An antibody that grips this site must cover greasy side chains while accommodating the acidic ones around them. The target is an OsmC family peroxiredoxin from Actinomycetes, and the site consists mostly of loops, where methionine, phenylalanine and proline lie near aspartates and glutamates. Burying the former is generally favorable, whereas burying the latter costs energy unless polar partners replace the lost water.

Target sequence: MSVKPLKVTVTGTSESPTKLAVSVRDFSFVIDEPAMFGGEDAGPNPVEYALASLAGCMNVVIHLVAKEQGVDLRSLRLTVQGELDPSRLMALPTENRAGFEGIELIAEFDSDASTEDLDEVLRLAGLRCPVSDNLGNATPVVVRLAAPAELEETLAAV

Starting antibody Fv: VH: QVQLEQSGAEVKKPGSSVKVSCKASGPISRSSHISWVRQAPGQGLEWMGRIDPKNGEANYAQKFQGRVTFTADKSTATSYMELRSLKSEDTAVYYCARTEKYEDLYVMLVWGLGTTVTVSS VL: DIVMTQSPLSLPVIPGEPASISCRSSQSLLKGKTTNYLDWYLQKPGQSPQLLIYLAALRFSGVPDRFSGSGSGTDFTLTISRVEAEDVGVYYCLQNLPNYPDTFGGGTKLEIK

A model of the two together, with the target as the first chain:
Amino acid sequence: MSVKPLKVTVTGTSESPTKLAVSVRDFSFVIDEPAMFGGEDAGPNPVEYALASLAGCMNVVIHLVAKEQGVDLRSLRLTVQGELDPSRLMALPTENRAGFEGIELIAEFDSDASTEDLDEVLRLAGLRCPVSDNLGNATPVVVRLAAPAELEETLAAV
Amino acid sequence: QVQLEQSGAEVKKPGSSVKVSCKASGPISRSSHISWVRQAPGQGLEWMGRIDPKNGEANYAQKFQGRVTFTADKSTATSYMELRSLKSEDTAVYYCARTEKYEDLYVMLVWGLGTTVTVSS
Amino acid sequence: DIVMTQSPLSLPVIPGEPASISCRSSQSLLKGKTTNYLDWYLQKPGQSPQLLIYLAALRFSGVPDRFSGSGSGTDFTLTISRVEAEDVGVYYCLQNLPNYPDTFGGGTKLEIK
């Protein structure tokens, strides 16, 4: 028996220079910018969604690992934060990279487990989490124009 | 986008109070706050404080602590600044400003036209 | 309170020439590695103040690119690369460092010679 790759597809339609209407499966949501960044504040911004994806993925993997390790979690609260220099984005002089300098995830557990056991759950979860892996390691990102055949499929569906 | 409509000019006697209104028109962001800034004749800008209209929590500059109260009425999109025990030194133009919050940053993006308060005997 | 000192108090300029306005704070406005809590405002004659620059260097939407902010820590500069007649007014810096009351500089009046 072979394991098939899981394909994940997200589509977005621009509604303004900052606002993107996103569809995934039967879900829809908006990515935007706050007003001070020139947006309409109609949803969280792109870097907030990047951090939120890490929080969401780690929540899943922490619970999986905790169950495997026999650790009972009554509740879990996650805080994810990072600092970035917007200068490169704004075409201002900088020696800093465009992205976060680093990202920190802070877990608050309600559990009778020891600190050592909870640290081990976090360590194993970080190793198994797909989003943590993508953010902590280089992942090839290919950016291209749609091919003519792909454009024809989109037009036929309208 | 959002415009701020302030109440009209006031002439007050020393020892009295004044209450200035600031009504927002148009869409209001979830992160919006209202700041209050005054400017005495021929002088610079002086920050008085800010309020979160969603929960009524306010922060005041030390100079005004105990003399000023900010309030907000969400149903009318109107915020208020009340300054008590007026002195001639309180003669100024009083501005409200729509303030956007992002993390711990507060930025005054849109300003009202100002309300002139004159304190004289 | 954090004291903000602007210079010069008055700045006469010739249209088309550059201008620079200095702002110094009594303590560092830098938090973390990159975030300077310093904004710039312009008050044109007879008008309310308007935002120009936030976080020391970021232009607010609609502000012409002839306006730029620079500096870090305690020393900040607003630069106008080519002054136009509509740029006349009083320029204020503002610090908004977390956990401190906001404070304005004393203002710099930009005038046409």

All structures and outcomes here come from computation, with none measured by experiment. Binder residues are marked HC (heavy chain) or LC (light chain) and numbered sequentially along each chain; unmarked residues belong to the target. Each variant is made from, and compared with, the incumbent, the best design so far.

## Variant 1

Problem: Consider HC Y102S + HC L109V. Does the pair raise, lower or preserve predicted binding?

Solution: It lowers it sharply, leaving no reliable pose. In the incumbent's CDR-H3, HC Tyr102 lies against Pro34, Met36, Phe37 and Glu48 and hydrogen-bonds to Asn45 and Glu48, while HC Leu109 covers Ala35 and Met36. Both replacements are smaller and probably leave gaps, but their effects cannot be separated.

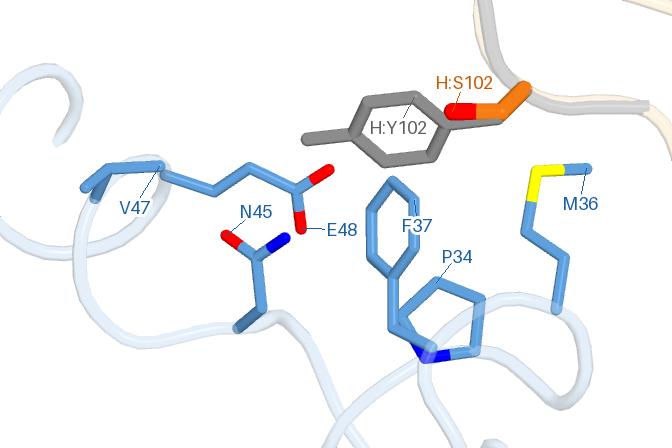
HC Y102S, laid onto the incumbent's pose near Pro34, Met36, Phe37, Asn45 and Glu48, with the old side chain gray, the new one orange and target residues blue. Each close-up shows one of several predicted models, with close polar atoms joined by dashes; the text follows the consensus of the predictions, so the two can differ.

## Variant 2

Problem: Does LC T35S improve predicted binding?

Solution: No, it is roughly neutral. Threonine and serine alike only graze Glu83 from CDR-L1, so the lost methyl group seems to contribute little. The incumbent stays.

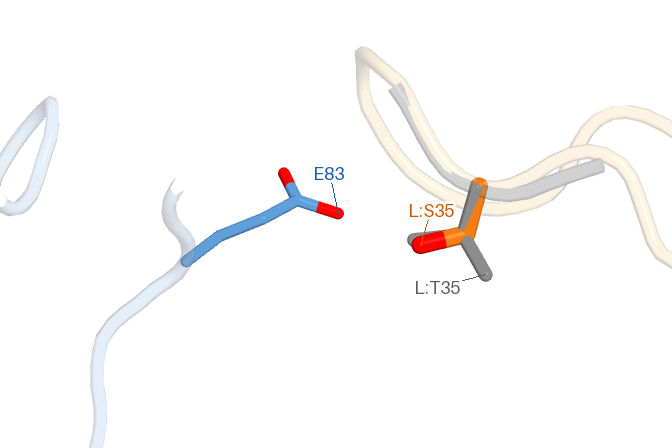
LC T35S beside target Glu83.

## Variant 3

Problem: Does HC Y102L + LC F60Y affect how the antibody binds?

Solution: It seems to: predicted binding weakens greatly, and no dependable pose emerges. Leucine is hydrophobic but lacks the ring and hydroxyl that HC Tyr102 offers to Phe37, Asn45 and Glu48. LC Phe60, in CDR-L2, only brushes Ala35 and Met36, making the HC replacement the likelier cause, though this variant cannot prove it.

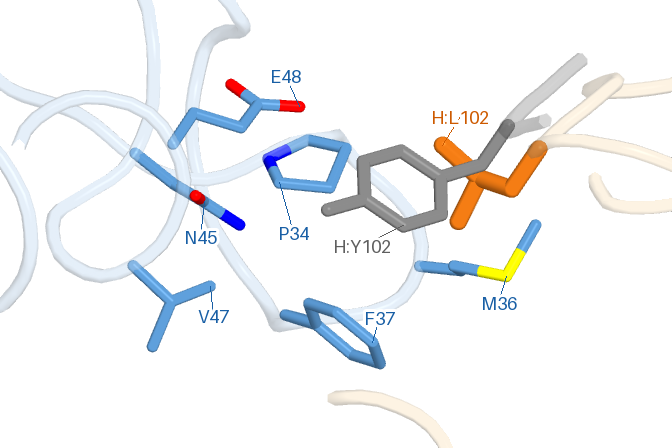
HC Y102L among target Pro34, Met36, Phe37, Asn45 and Glu48.

## Variant 4

Problem: How does LC A57D alter the modelled interaction?

Solution: It is greatly diminished, and the complex cannot be placed with confidence. LC Ala57, in CDR-L2, makes only glancing contact with Leu92, which does not explain so large a loss. A charge may be unwelcome beside that hydrophobic side chain, on an already acidic surface.

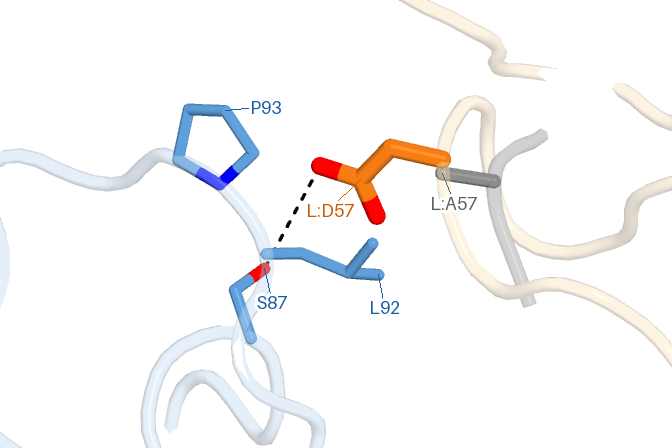
LC A57D near target Ser87, Leu92 and Pro93.

## Variant 5

Problem: Consider HC E100D. Does predicted binding rise, fall or hold?

Solution: It rises. The glutamate in CDR-H3 merely rests against Ala35, whereas aspartate hydrogen-bonds to the backbone of Ala35 and Met36 and also lies against Met36. The shorter side chain apparently positions its carboxylate well enough to outweigh the like charge of nearby Asp41. This variant becomes the incumbent.

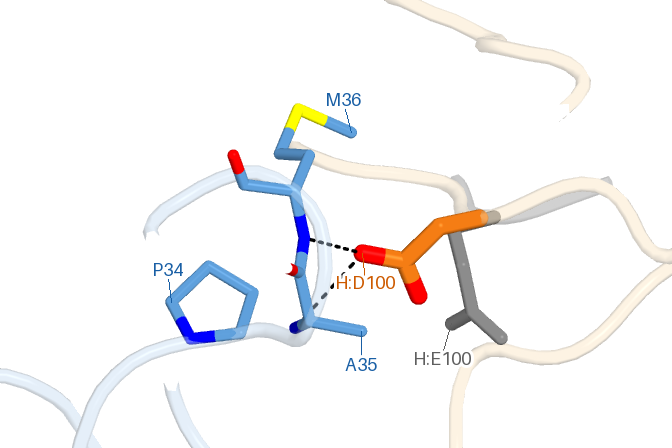
HC E100D beside target Pro34, Ala35 and Met36.

## Variant 6

Problem: Does HC S29T improve predicted binding?

Solution: No, it makes little difference. In CDR-H1, serine touches and hydrogen-bonds to Asp41; threonine keeps the contact but loses the bond. That bond looks dispensable, perhaps because HC Ser31 also serves Asp41. The serine stays.

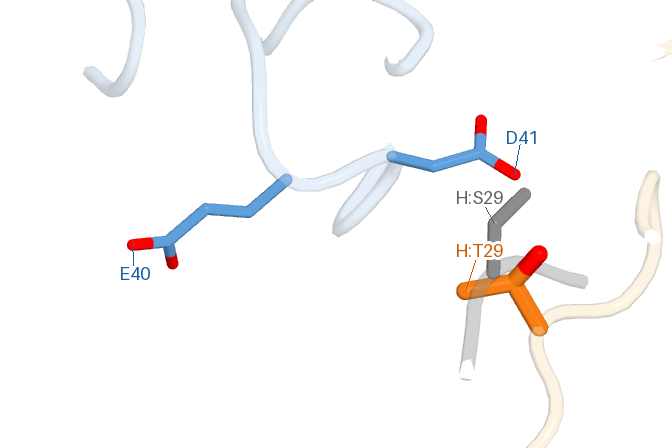
HC S29T near target Glu40 and Asp41.

## Variant 7

Problem: Does LC F60Y alone affect predicted binding?

Solution: It doesn't appear to, and it is not kept. Either ring just skims Ala35 and Met36, and the hydroxyl finds no target partner. Although the incumbent has since changed, this points to HC Y102L as the source of the loss in variant 3.

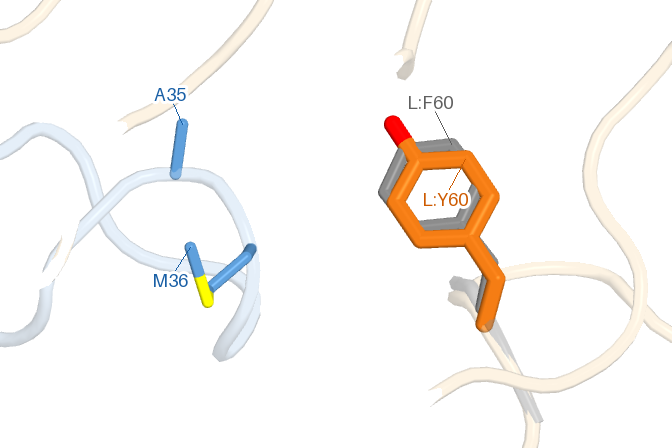
LC F60Y beside target Ala35 and Met36.

## Variant 8

Problem: How does HC L109W alter the modelled interaction?

Solution: It is severely diminished, with no trustworthy pose. Leucine fits against Ala35 and Met36, and the much larger indole probably cannot occupy the same space. Hydrophobicity alone seems insufficient here.

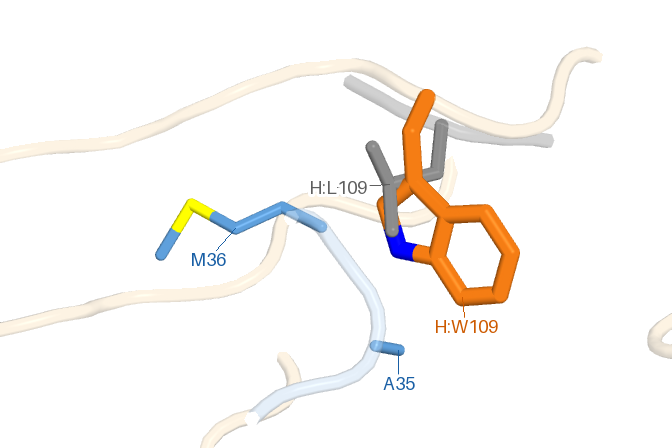
HC L109W beside target Ala35 and Met36.

## Variant 9

Problem: Consider HC R30Y + HC V107I. Is predicted binding raised, lowered or preserved?

Solution: It is lowered drastically, and the pose becomes uncertain. HC Arg30, in CDR-H1, has only marginal contact with Asp41, while HC Val107, in CDR-H3, sits against Met36. Losing a positive charge near an acid could hurt, as could crowding the methionine, but neither replacement is tested alone.

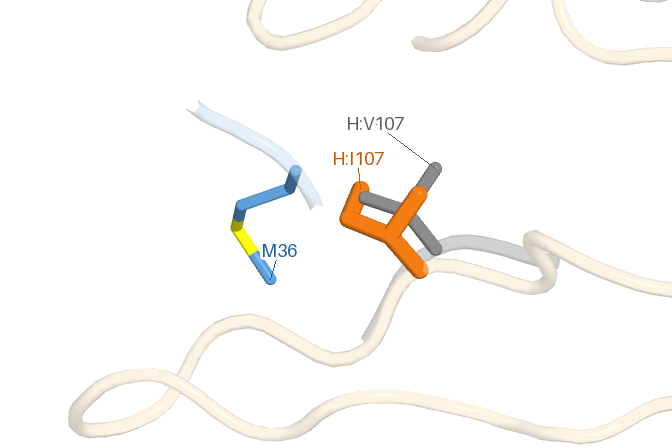
HC V107I beside target Met36.

## Variant 10

Problem: Does HC L105I + LC F60W improve predicted binding?

Solution: Yes. At HC 105 in CDR-H3, isoleucine contacts Met36 just as leucine does. At LC 60, tryptophan settles against Ala35 and Met36, which phenylalanine scarcely reaches. The broader ring is a plausible source of the gain, but credit belongs to the pair, and both enter the incumbent.

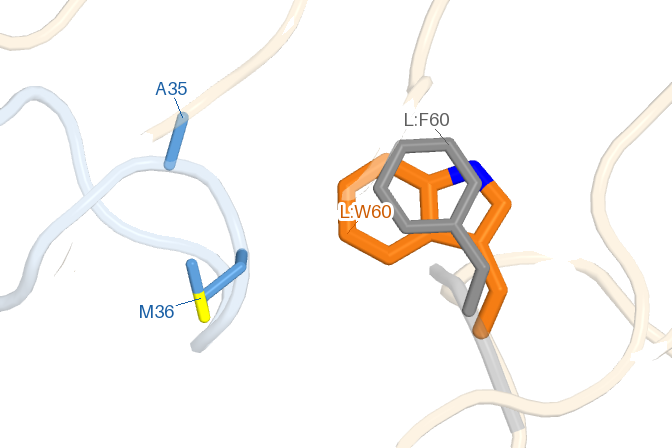
LC F60W beside target Ala35 and Met36.

## Variant 11

Problem: Does LC T34V affect predicted binding?

Solution: Apparently not, so the incumbent stands. In CDR-L1, threonine bonds to Glu83 through both its backbone and its hydroxyl, and touches Asp85. Valine retains the backbone bond and lies against Glu83 and Asp85. The hydroxyl therefore seems replaceable by nonpolar contact.

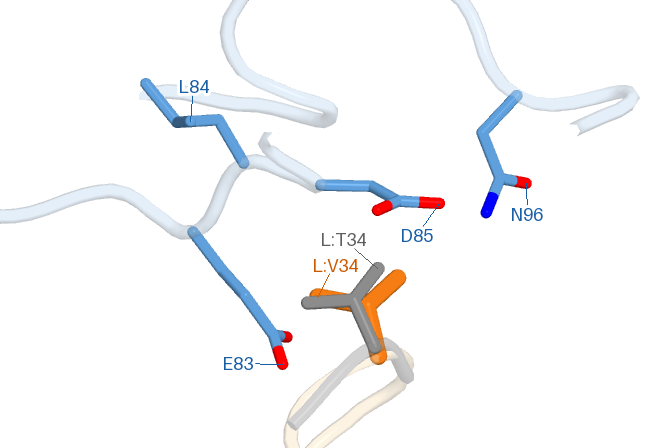
LC T34V near target Glu83, Leu84, Asp85 and Asn96.

## Variant 12

Problem: How does LC Y54L + LC A57L alter the modelled interaction?

Solution: It leaves it essentially unaltered, and neither is kept. Replacing the framework residue LC Tyr54 preserves contact with Met36 but gives up Phe37 and a hydrogen bond to the Met36 backbone. LC Leu57 lightly touches Ser87 as well as Leu92. Compensation is possible, but leucine's acceptance at LC 57 suggests that aspartate's trouble there is charge rather than size.

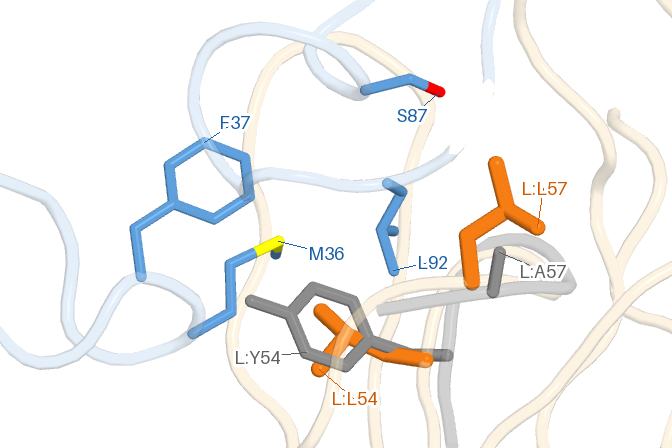
LC Y54L + LC A57L near target Met36, Phe37, Ser87 and Leu92.

## Variant 13

Problem: Consider HC L109F + LC T35S. Does the pair raise, lower or preserve predicted binding?

Solution: It lowers it greatly. Phenylalanine loses leucine's hold on Ala35 and Met36 and finds no consistent target contact, while LC 35 still only grazes Glu83. Since LC T35S alone is neutral in variant 2, the aromatic ring at HC 109 is the probable cause.

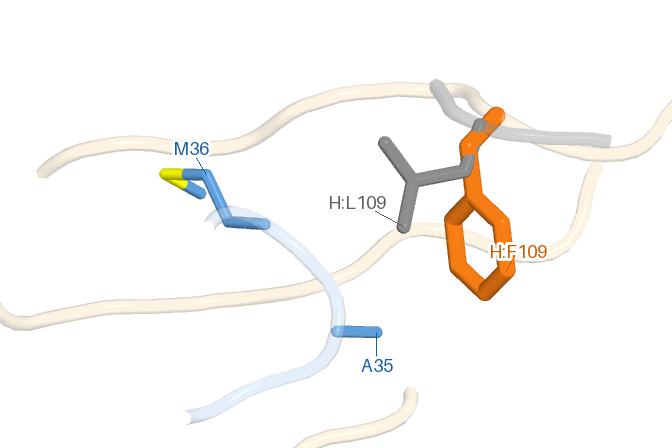
HC L109F beside target Ala35 and Met36.

## Variant 14

Problem: Does LC A57S improve predicted binding?

Solution: No, it is about level, and alanine stays. Serine keeps the same faint contact with Leu92. An uncharged polar group thus seems acceptable, again implicating aspartate's charge.

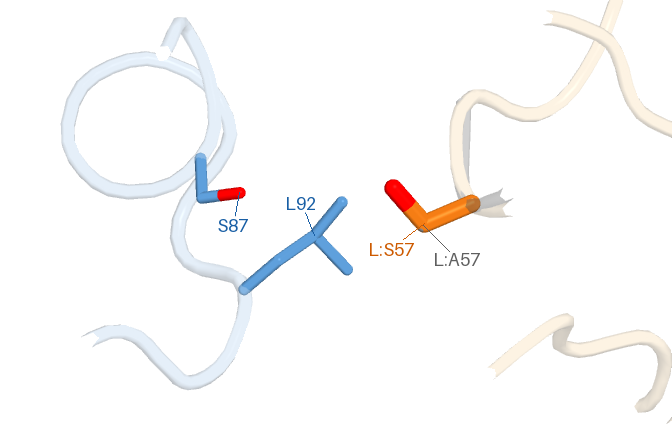
LC A57S near target Ser87 and Leu92.

## Variant 15

Problem: Does LC T34F affect how the antibody binds?

Solution: It seems to: predicted binding improves. Phenylalanine gives up the hydroxyl's bond to Glu83 but keeps the backbone bond, and spreads across Glu83, Leu84, Asp85, Asn96 and Glu101. Even polar residues have carbon atoms for a ring to lie on, and this wider coverage may supply what valine cannot. This variant becomes the incumbent.

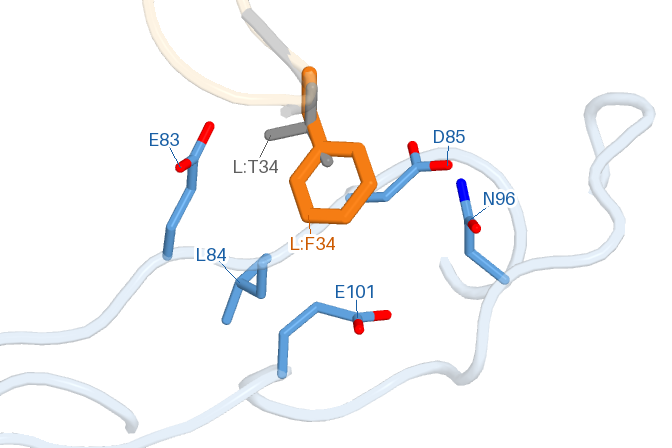
LC T34F among target Glu83, Leu84, Asp85, Asn96 and Glu101.

## Variant 16

Problem: How does HC L109F + LC F34G alter the modelled interaction?

Solution: It is greatly diminished. HC Phe109 again has no lasting contact in place of leucine's with Ala35 and Met36. LC Gly34 loses the ring's broad coverage and the backbone bond to Glu83, retaining only a trace of contact with Asp85. LC Lys33 newly reaches Glu101 without rescuing the design. Both replacements probably contribute, in unknown shares.

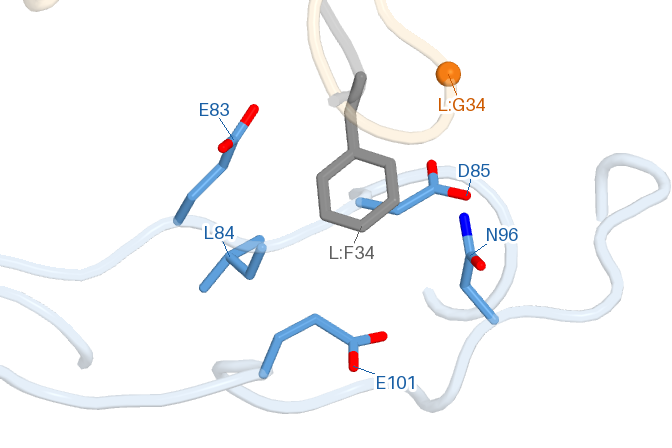
LC F34G among target Glu83, Leu84, Asp85, Asn96 and Glu101.

## Variant 17

Problem: Consider HC D100P. Does predicted binding rise, fall or hold?

Solution: It falls. Proline still touches Ala35 but loses Met36, and its side chain cannot reproduce aspartate's hydrogen bonds to their backbone. This supports those bonds as aspartate's advantage, though proline may also distort the loop. The incumbent stays.

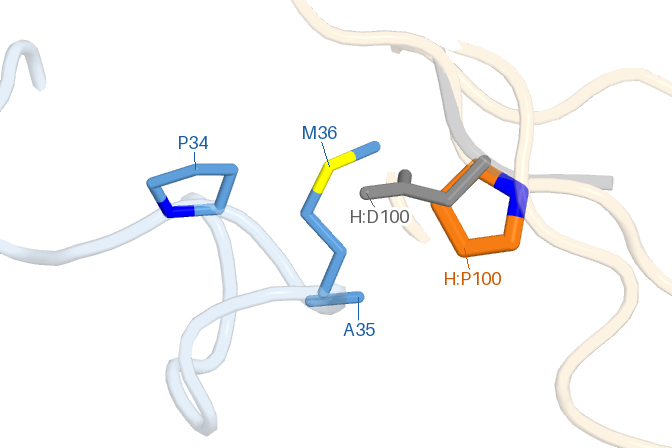
HC D100P beside target Pro34, Ala35 and Met36.

## What this target wants

The best design is variant 15, carrying HC E100D + HC L105I + LC T34F + LC F60W. It is predicted to bind far better than the starting antibody, with a confidently modelled interface.

Final sequence: VH: QVQLEQSGAEVKKPGSSVKVSCKASGPISRSSHISWVRQAPGQGLEWMGRIDPKNGEANYAQKFQGRVTFTADKSTATSYMELRSLKSEDTAVYYCARTDKYEDIYVMLVWGLGTTVTVSS VL: DIVMTQSPLSLPVIPGEPASISCRSSQSLLKGKFTNYLDWYLQKPGQSPQLLIYLAALRWSGVPDRFSGSGSGTDFTLTISRVEAEDVGVYYCLQNLPNYPDTFGGGTKLEIK

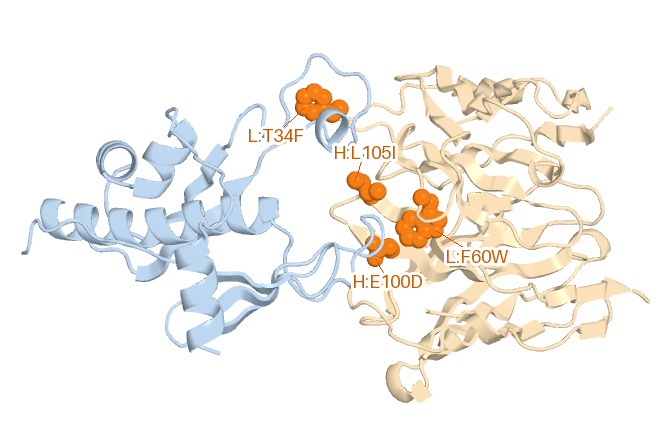
The whole final complex, with the target pale blue, the binder pale orange and side chains that differ from the start as orange spheres.

The predictions favor a close fit around target Ala35 and Met36. HC 100 suits aspartate, which bonds to their backbone, and HC 109 suits leucine. HC Ile105, HC Val107, LC Tyr54 and LC Trp60 complete the hydrophobic surround. HC 102 favors tyrosine, which covers Pro34, Met36 and Phe37 while bonding to Asn45 and Glu48.

At the patch around Glu83, the predictions favor phenylalanine at LC 34, with backbone bonds to that glutamate from LC 33 and LC 34. HC Ser29 and HC Ser31 supply hydroxyls to Asp41, although the bond from HC 29 appears optional. LC 35 accepts serine or threonine, and LC 57 accepts the uncharged residues tried.

The predictions argue against aromatic rings at HC 109, smaller nonaromatic residues at HC 102, proline at HC 100 and a negative charge at LC 57. Valine at HC 109, glycine at LC 34 and HC R30Y + HC V107I also warrant caution, though these replacements are tested only in pairs.